# Substitutions in a minibinder against the 3-isopropylmalate dehydratase small subunit

The target was the small subunit of 3-isopropylmalate dehydratase from Thermus thermophilus.

Target sequence: MLEKFTVIRGKAVPLRGEDIDTDRILPARFMKVLTFEGLGQYLFYDERFDEKGNPKPHPLNDPRYRGATILLVESGFGSGSSREHAPQAIKRAGFKAIIGESFAEIFFGNATAIGLPCVSLSPEDLGVLFRSVEENPELEVEIDLVNQEVRFGDRTAPLSIREEAREALVEGLWDPIGELLEAGELLDQFDQKLPYPRRTE

Starting binder sequence: SIEGETEYEYLRRLLREELAKQQKSLKERKEYVKKEGHKFPKHVQAHIKEDFKATEKFIKQAKAILAQ

The predicted pose of the binder on its target:
Amino acid sequence: MLEKFTVIRGKAVPLRGEDIDTDRILPARFMKVLTFEGLGQYLFYDERFDEKGNPKPHPLNDPRYRGATILLVESGFGSGSSREHAPQAIKRAGFKAIIGESFAEIFFGNATAIGLPCVSLSPEDLGVLFRSVEENPELEVEIDLVNQEVRFGDRTAPLSIREEAREALVEGLWDPIGELLEAGELLDQFDQKLPYPRRTE
Amino acid sequence: SIEGETEYEYLRRLLREELAKQQKSLKERKEYVKKEGHKFPKHVQAHIKEDFKATEKFIKQAKAILAQ
Repeated sequence: MLEKFTVIRGKAVPLRGEDIDTDRILPARFMKVLTFEGLGQYLFYDERFDEKGNPKPHPLNDPRYRGATILLVESGFGSGSSREHAPQAIKRAGFKAIIGESFAEIFFGNATAIGLPCVSLSPEDLGVLFRSVEENPELEVEIDLVNQEVRFGDRTAPLSIREEAREALVEGLWDPIGELLEAGELLDQFDQKLPYPRRTE
Repeated sequence: SIEGETEYEYLRRLLREELAKQQKSLKERKEYVKKEGHKFPKHVQAHIKEDFKATEKFIKQAKAILAQ
């Protein structure tokens, strides 16, 4: 069944910096050796880990943000080459949505197509949200795609998102096929649905 | 979906398309790993091998279903 996105709730992790490109989000070498299923642990790999694989200081490695499912970013997120692997890595890392100032067009489209909402706030409201999350990492953030607002604490900020993408996400009309076709899940659904006898004789 | 196509025919078409994609992808990834795989940390190399096995399992299962 296609997932409908109406209100997304979770804790957030702040990733400051503008024009974070797809090579920073997921280094190209990992997409050459892994399927989508494995990409989540390599999210921001070169900033998160040294050459030997030892962790470096990074918000995604910070225990204060453990369990965050909403990524906070600034302007120009997802710039660079048009690769679907960057939003896949974010989704496979367990993120449900991204809040930012702006997104590269191709990144936004690829994220929408896999059911990863990307919403924008004004610079002023985004600044308040960043500081609020940094001061209280346990803060619950609500992204309401129906009423088009982000709620946190006792604050409400209007969000913007391309209307066609909002409708697709709210109505479950985004493209779920890529997620269902990951190795294993589709095969199990096929085996159960086909009118083929089970392997016994 | 294609007009007139049953749900069963649609799912089989999707499986054929995914099988072809995964076979091509696996071949390309193995060629790259043969040349560059040693440059990754060892735990990444182990993960790559596990990912190959999962893909090979998918290919084998998909071929068996589609041969029916």

Every structure and change in binding described here was predicted by computation, not measured.

## Round 1: p.Phe40Tyr + p.His47Val + p.Phe52Leu

With p.Phe40Tyr + p.His47Val + p.Phe52Leu, the binder ranked lower than the starting design, which remained the template, the best design so far. The binder's loop residue Phe40 had rested against target Arg29, Phe30 and Val33, while His47 in its second helix hydrogen-bonded to target Tyr42. The variant docked differently, with Tyr40 at target Pro195, Val47 against target Phe190 and Leu194, and Leu52 grazing target Tyr196. No single substitution could be blamed.

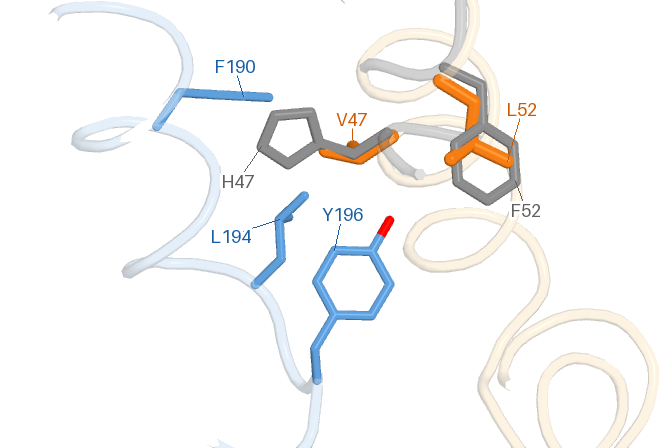
Substitutions p.His47Val and p.Phe52Leu near target Phe190, Leu194 and Tyr196, with the old binder overlaid on the new pose (old side chains gray, new ones orange, target residues blue). Here and below, any dashes link polar atoms that lie close in one sampled model; the text goes by what most predictions agree on, which may be fewer bonds.

## Round 2: p.Ala62Tyr

Predicted affinity fell slightly with p.Ala62Tyr. In the binder's second helix, Ala62 had only brushed target Leu187, whereas tyrosine hydrogen-bonded to the backbone of target Leu181. The binder shifted, however, and its Leu11 and Leu15 left target Phe190. Accommodating the ring may have cost more than the new bond returned.

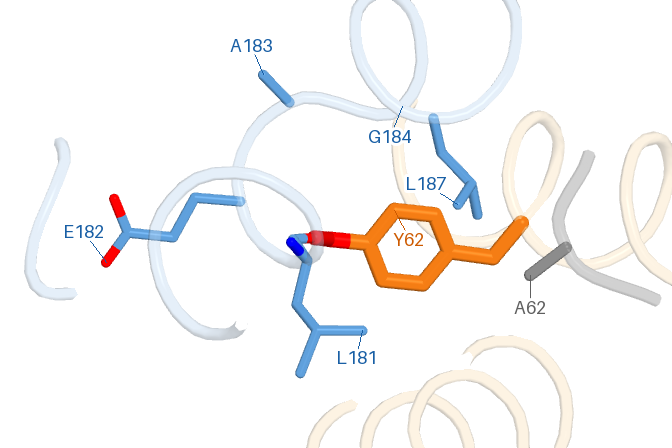
Substitution p.Ala62Tyr beside target Leu181, Gly184 and Leu187.

## Round 3: p.Leu11Glu

The calculation favored p.Leu11Glu, and this variant became the template. Leu11, in the binder's first helix, had lain against target Phe190, but the glutamate found no lasting partner. The binder moved, also losing the contacts of its Tyr8 with target Leu194 and its Phe58 with target Leu187. These losses did not explain the gain.

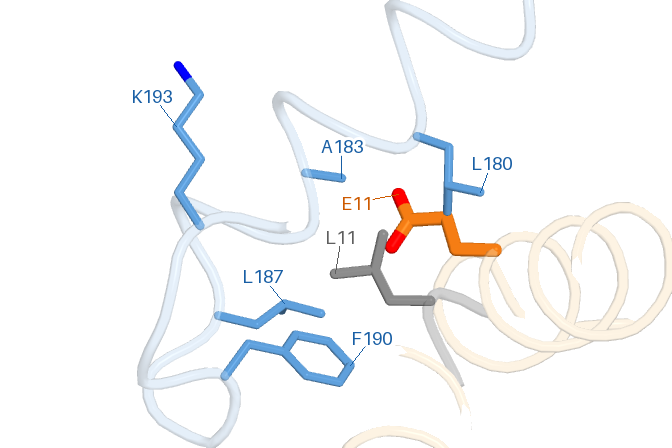
Substitution p.Leu11Glu with target Leu180, Leu187, Phe190 and Lys193.

## Round 4: p.Lys57Ala

The substitution p.Lys57Ala was predicted to be tolerated, ranking about level with the template, and was not kept. Neither side chain engaged the target consistently from this site in the second helix, which probably explained the indifference. A shift brought binder Glu7 to target Gly184 and Leu187 without net benefit.

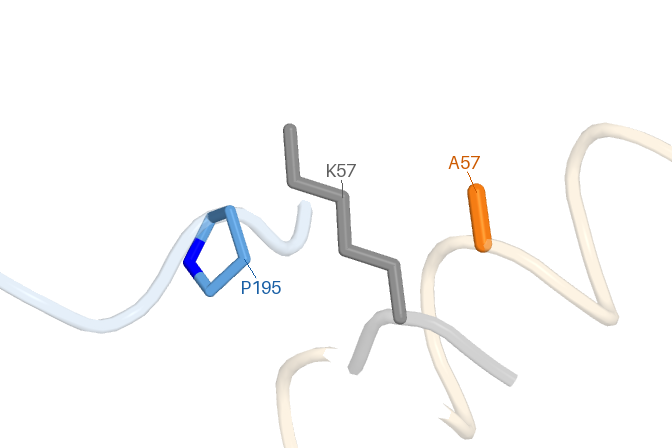
Substitution p.Lys57Ala with target Pro195.

## Round 5: p.Val33Phe

Predicted affinity rose with p.Val33Phe, which joined Glu11 in the template. The valine, in the binder's first helix, had sat against the target's own Val33, yet the larger phenylalanine only skimmed that residue. The binder resettled with its Arg12 against target Phe190, which binder Glu11 also touched in this template. The benefit may therefore have come indirectly, through placement of the helix.

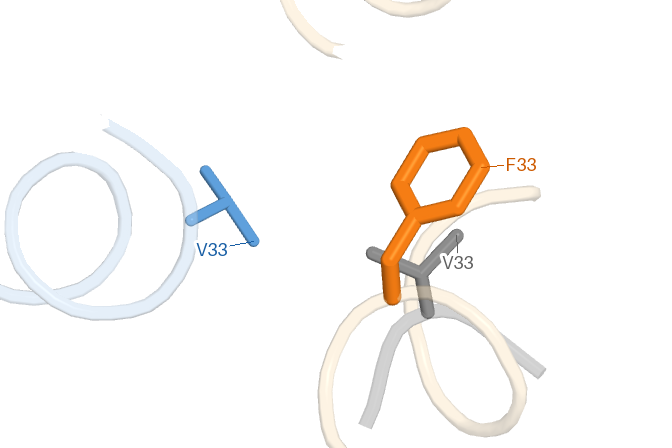
Binder substitution p.Val33Phe opposite target Val33.

## Round 6: p.Phe40Gln

The calculation disfavored p.Phe40Gln. The binder's phenyl ring had covered target Arg29, Phe30 and Val33, whereas glutamine made only glancing contact with Arg29 and Phe30, and the binder shifted. An aromatic ring, a valine and the aliphatic stem of an arginine offer a largely nonpolar surface, for which a flexible amide was probably a poor match.

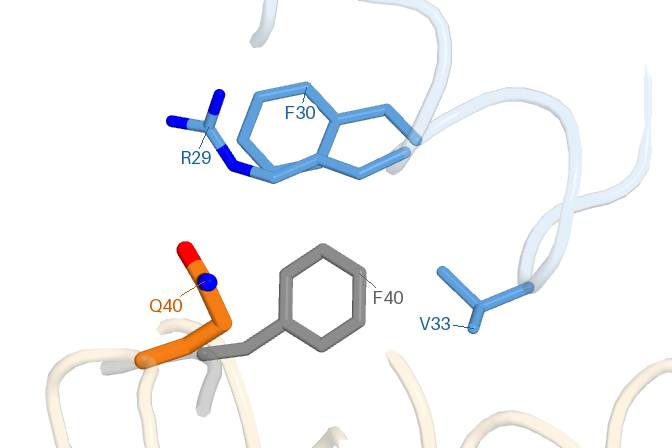
Substitution p.Phe40Gln facing target Arg29, Phe30 and Val33.

## Round 7: p.Glu11Met + p.Val44Ile + p.His47Lys

The combination p.Glu11Met + p.Val44Ile + p.His47Lys ranked far lower. In the template, binder Glu11 touched target Phe190, binder Val44 leaned on target Tyr42, and binder His47 hydrogen-bonded to target Gln41 and Tyr42. The variant could not be placed reliably, so its contacts were unknown. Lysine cannot reproduce the compact bonding geometry of an imidazole, a plausible cause, although the other substitutions may have contributed.

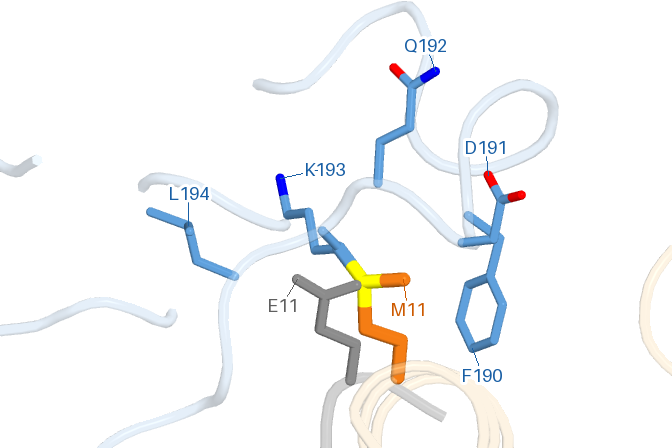
Substitution p.Glu11Met with target Phe190 through Leu194.

## Round 8: p.Phe40Pro

On its own, p.Phe40Pro was predicted to be severely damaging. No dependable docking arrangement emerged to compare with the template, where binder Phe40 met target Arg29, Phe30 and Val33. Proline both removes the aromatic ring and restricts the backbone, so it may have distorted the loop between the binder's helices as well as uncovering that patch.

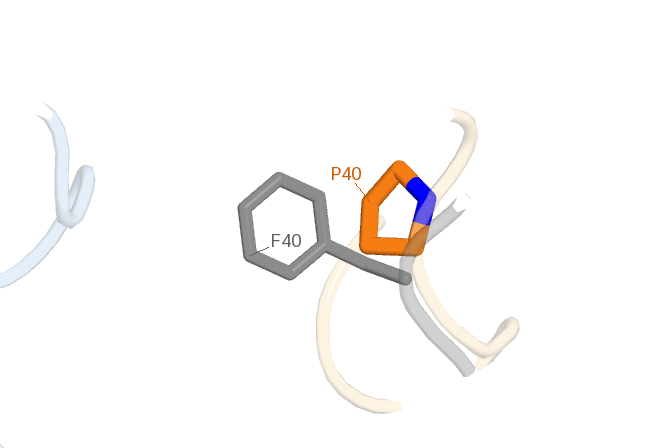
Substitution p.Phe40Pro, with the old binder overlaid on the new pose and no target residue within drawing range.

## Round 9: p.Arg29Phe + p.Ile48Tyr + p.Asp51Tyr

Predicted affinity fell steeply with p.Arg29Phe + p.Ile48Tyr + p.Asp51Tyr. The original binder residues had converged on target Leu34, with Arg29 and Ile48 also touching target Val33, and Asp51 hydrogen-bonding to the backbone and side chain of target Thr35. The variant's position was too uncertain to interpret. Bulky aromatics probably crowded this closely fitted region, but their separate effects were unresolved.

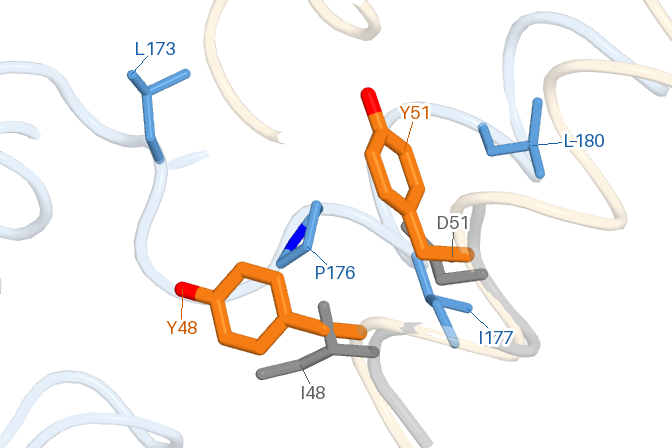
Substitutions p.Asp51Tyr and p.Ile48Tyr near target Leu173, Pro176, Ile177 and Leu180, with the old binder overlaid on the new pose.

## Round 10: p.Glu11Phe

The ranking hardly moved with p.Glu11Phe, and the template kept its glutamate. Phenylalanine preserved the contact with target Phe190 and added target Leu181, while binder Arg12 and Gln61 lost their respective contacts with target Phe190 and Leu187. Since an aromatic did about as well as an acid, negative charge did not seem necessary here.

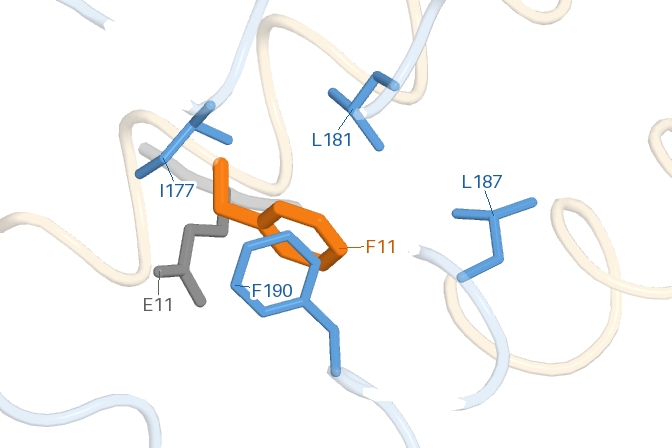
Substitution p.Glu11Phe among target Ile177, Leu181, Leu187 and Phe190.

## Round 11: p.Ile48Met

The substitution p.Ile48Met was strongly disfavored by the calculation. Methionine still reached target Val33 and Leu34 from the second helix, but the binder shifted, separating its Phe40 from target Val33 and its Glu11 and Arg12 from target Phe190. A new salt bridge from binder Glu18 to target Arg199 did not compensate. Hydrophobicity alone seemed insufficient, and the branched shape of isoleucine may have helped seat the surrounding interface.

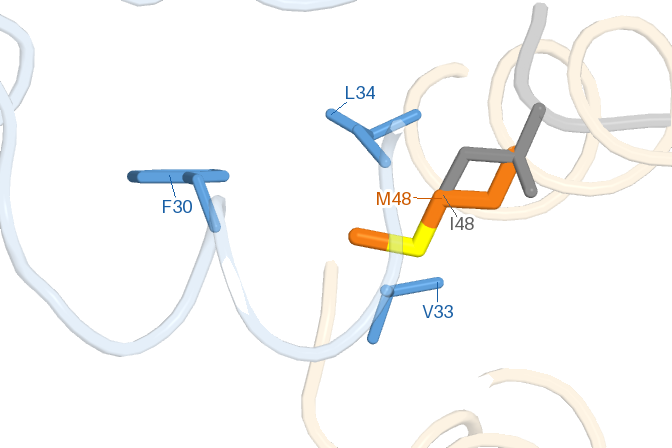
Substitution p.Ile48Met beside target Phe30, Val33 and Leu34.

## Round 12: p.Glu11Arg + p.His43Asp + p.Ile65Val

The variant carrying p.Glu11Arg + p.His43Asp + p.Ile65Val ranked lower. Binder position 11 exchanged target Phe190 for Leu186 and a salt bridge with target Glu185. In the second helix, Asp43 lost the contact that histidine had made with target Gly53, while Val65 stayed on target Phe190. The new charge pair was not enough to carry the combination, and the source of the loss remained unclear.

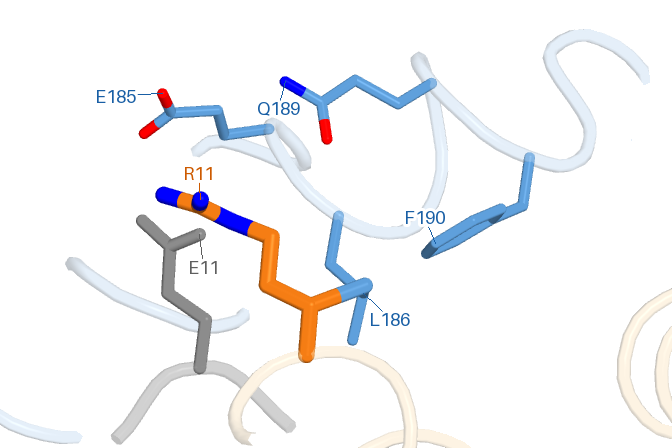
Substitution p.Glu11Arg with target Glu185, Leu186, Gln189 and Phe190.

## Round 13: p.Leu14Tyr + p.Ile48Thr + p.Thr55Ser

Together, p.Leu14Tyr + p.Ile48Thr + p.Thr55Ser were predicted to be damaging. Binder Leu14 had no stable partner in the template, whereas tyrosine reached target Ile177, Gly178 and Leu181. Binder Thr48 kept target Val33 but lost Leu34, and position 55 remained at the edge of target Thr35. The smaller, more polar residue at 48 may have outweighed the added packing, though it was not tested alone.

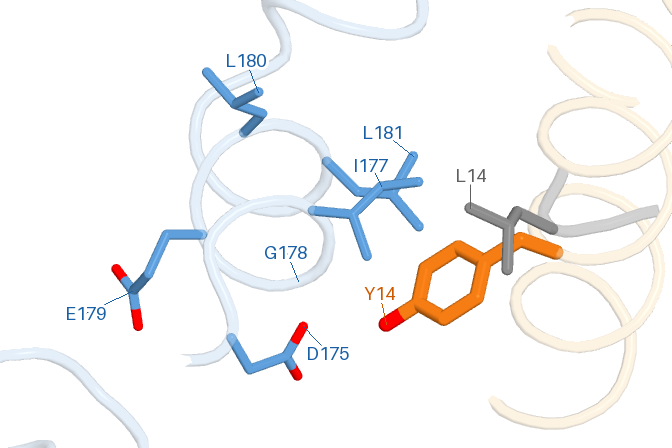
Substitution p.Leu14Tyr near target Ile177, Gly178 and Leu181.

## Round 14: p.Ile48Gly + p.Asp51Phe + p.Ile65His

Predicted affinity fell with p.Ile48Gly + p.Asp51Phe + p.Ile65His. The binder took up another orientation, in which Phe51 lay among target Phe190, Asp191, Leu194 and Tyr196, Gly48 made only faint contact, and position 65 moved from target Phe190 to Pro176 and Ile177. Losing both the packing on target Val33 and Leu34 and the hydrogen bonds to target Thr35 probably released the original arrangement.

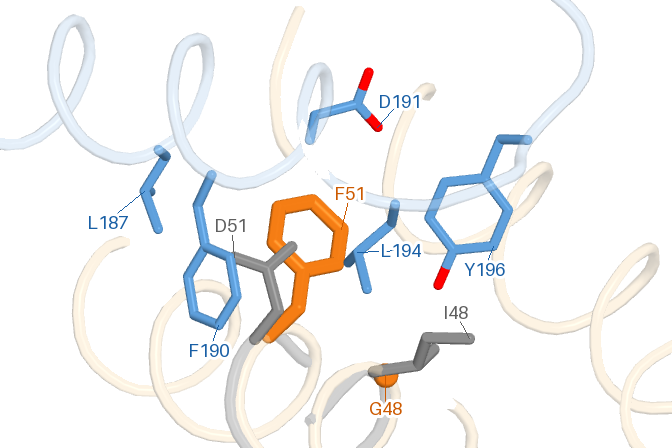
Substitutions p.Asp51Phe and p.Ile48Gly near target Phe190, Asp191, Leu194 and Tyr196, with the old binder overlaid on the new pose.

## Round 15: p.Glu11Lys + p.Phe33Ala + p.Ile65Val

The set p.Glu11Lys + p.Phe33Ala + p.Ile65Val ranked below the template. In a different docking arrangement, binder Lys11 formed a salt bridge with target Asp175, Ala33 lost the light touch on target Val33, and Val65 met target Ile177 and Leu180 instead of Phe190. Removing the previously favored Phe33 could have mattered, but Val65 and a positive charge at 11 had also appeared together in round 12.

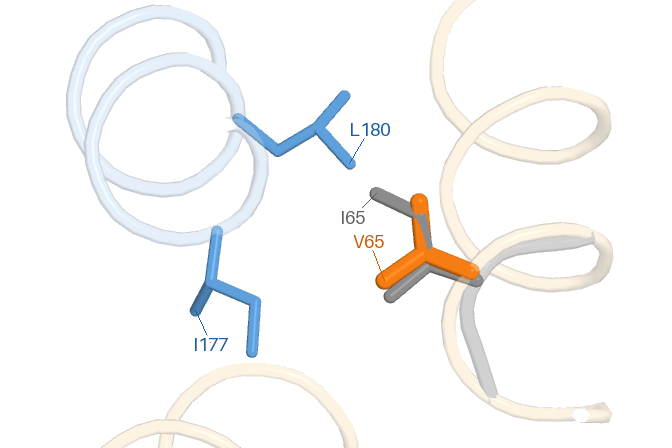
Substitution p.Ile65Val near target Ile177 and Leu180, with the old binder overlaid on the new pose.

## Round 16: p.Pro41Ile

The calculation was essentially indifferent to p.Pro41Ile, which was not adopted. The binder's loop proline had touched target Lys52 and Gly53, and isoleucine retained only Lys52. Elsewhere, binder Glu7 gained a hydrogen bond to the backbone of target Glu201, while binder Glu11 and Arg12 left target Phe190. This loop site appeared more permissive than neighboring position 40.

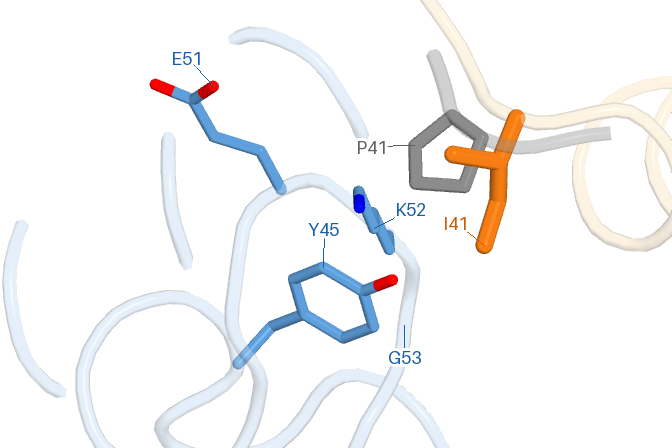
Substitution p.Pro41Ile with target Tyr45, Glu51, Lys52 and Gly53.

## Round 17: p.Arg29Lys + p.Phe40Leu + p.His47Gln

With p.Arg29Lys + p.Phe40Leu + p.His47Gln, predicted affinity dropped sharply. No trustworthy placement replaced the template's, in which binder Arg29 and Phe40 shared target Val33 and binder His47 bonded to target Gln41 and Tyr42. The substitutions respectively preserved charge, hydrophobicity and hydrogen-bonding ability, which suggested that exact shape mattered at one or more of these sites.

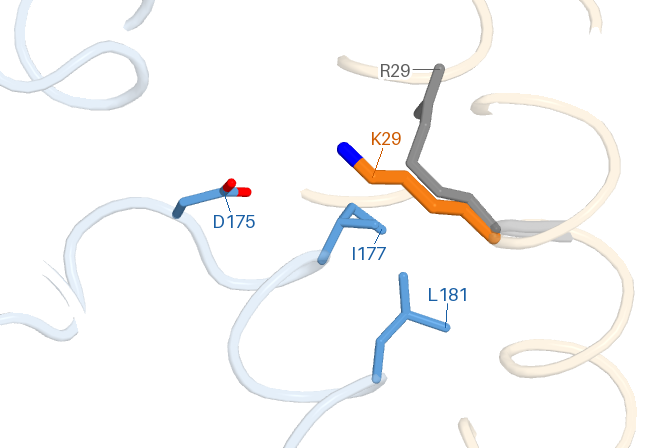
Substitution p.Arg29Lys near target Asp175, Ile177 and Leu181, with the old binder overlaid on the new pose.

## Round 18: p.Ala62Ile

The substitution p.Ala62Ile was predicted to be tolerated without advantage, leaving the template unchanged. Like alanine, isoleucine only grazed target Leu187. Binder Leu14 gained contact with target Ile177, while binder Gln61 lost target Leu187. Taken with the earlier tyrosine, this suggested that extra bulk at 62 had little to offer.

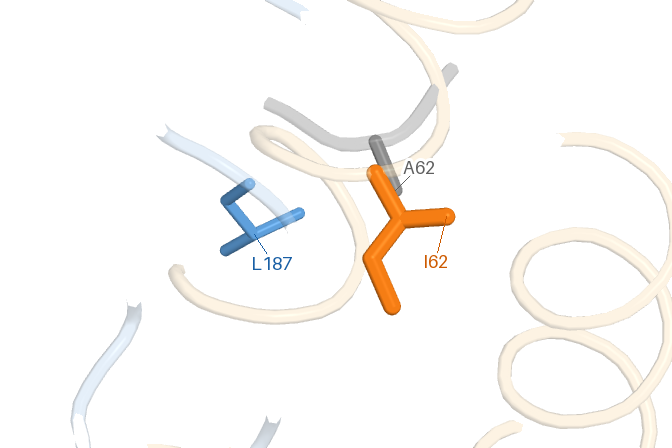
Substitution p.Ala62Ile beside target Leu187.

## Round 19: p.Lys53Ala + p.Ala54Gly + p.Lys57Asp

The combination p.Lys53Ala + p.Ala54Gly + p.Lys57Asp was predicted to be advantageous and became the template. None of these second-helix positions had held a persistent contact, and afterward only Gly54 brushed target Arg198. The binder shifted, moving its Glu11 from target Phe190 to Leu186 and its Gln61 from target Leu187 to Pro195. Less positive charge and less bulk may have eased the approach of target Arg198, which formed a salt bridge with binder Asp51. No substitution could be credited individually, and removing Lys57 alone had been neutral in an earlier template.

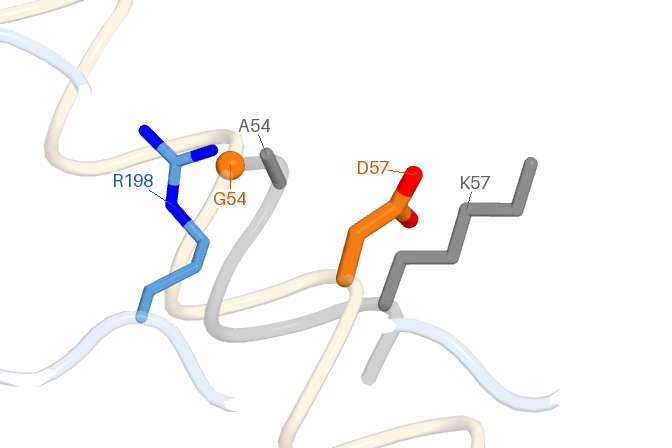
Substitutions p.Ala54Gly and p.Lys57Asp with target Arg198.

## The design with p.Leu11Glu + p.Val33Phe + p.Lys53Ala + p.Ala54Gly + p.Lys57Asp

The best design carried the substitutions of rounds 3, 5 and 19. It ranked far higher than the start, and its interface was predicted with moderate confidence.

Final binder sequence: SIEGETEYEYERRLLREELAKQQKSLKERKEYFKKEGHKFPKHVQAHIKEDFAGTEDFIKQAKAILAQ

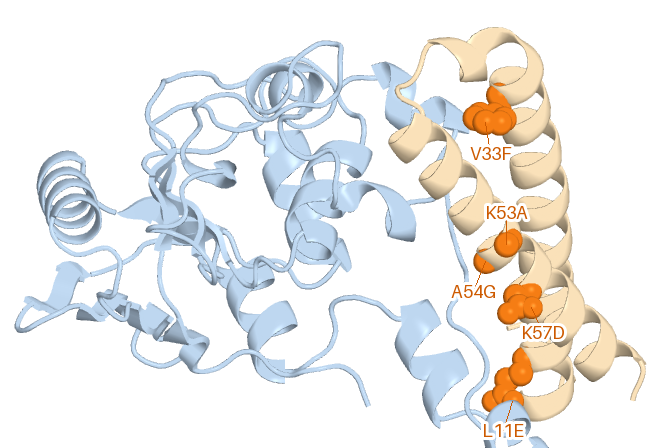
The whole final complex, with the target pale blue, the binder pale orange and side chains that differ from the start as orange spheres.

## What the predictions favored against this target

The predictions favored preserving the binder residues gathered around target Val33, Leu34, Thr35 and Tyr42. Single substitutions gave the clearest support to an aromatic Phe40 over target Arg29, Phe30 and Val33, and to a branched, nonpolar Ile48 against target Val33 and Leu34. Combined substitutions pointed less directly to the imidazole of His47 bonding to target Gln41 and Tyr42, the short carboxylate of Asp51 at target Thr35, and the long side chain of binder Arg29 across target Val33 and Leu34.

Contacts with the target's C-terminal region were more variable. In the final model, binder Phe58 and Ile65 supplied nonpolar packing, the former against target Pro195 and Pro197 and the latter against target Phe190, while binder Gln22 and Ser25 hydrogen-bonded to the target's Arg198 backbone and Thr200. The predicted gains came from residues with little direct contact: glutamate at binder position 11, where phenylalanine did about as well, phenylalanine at 33, and a smaller, more acidic set at 53, 54 and 57.

The calculation argued against glutamine or proline at binder position 40, methionine at 48, and combinations that disturbed positions 29, 47 or 51, even with chemically similar residues. New salt bridges or extra packing elsewhere were, by themselves, poor guides to higher predicted affinity.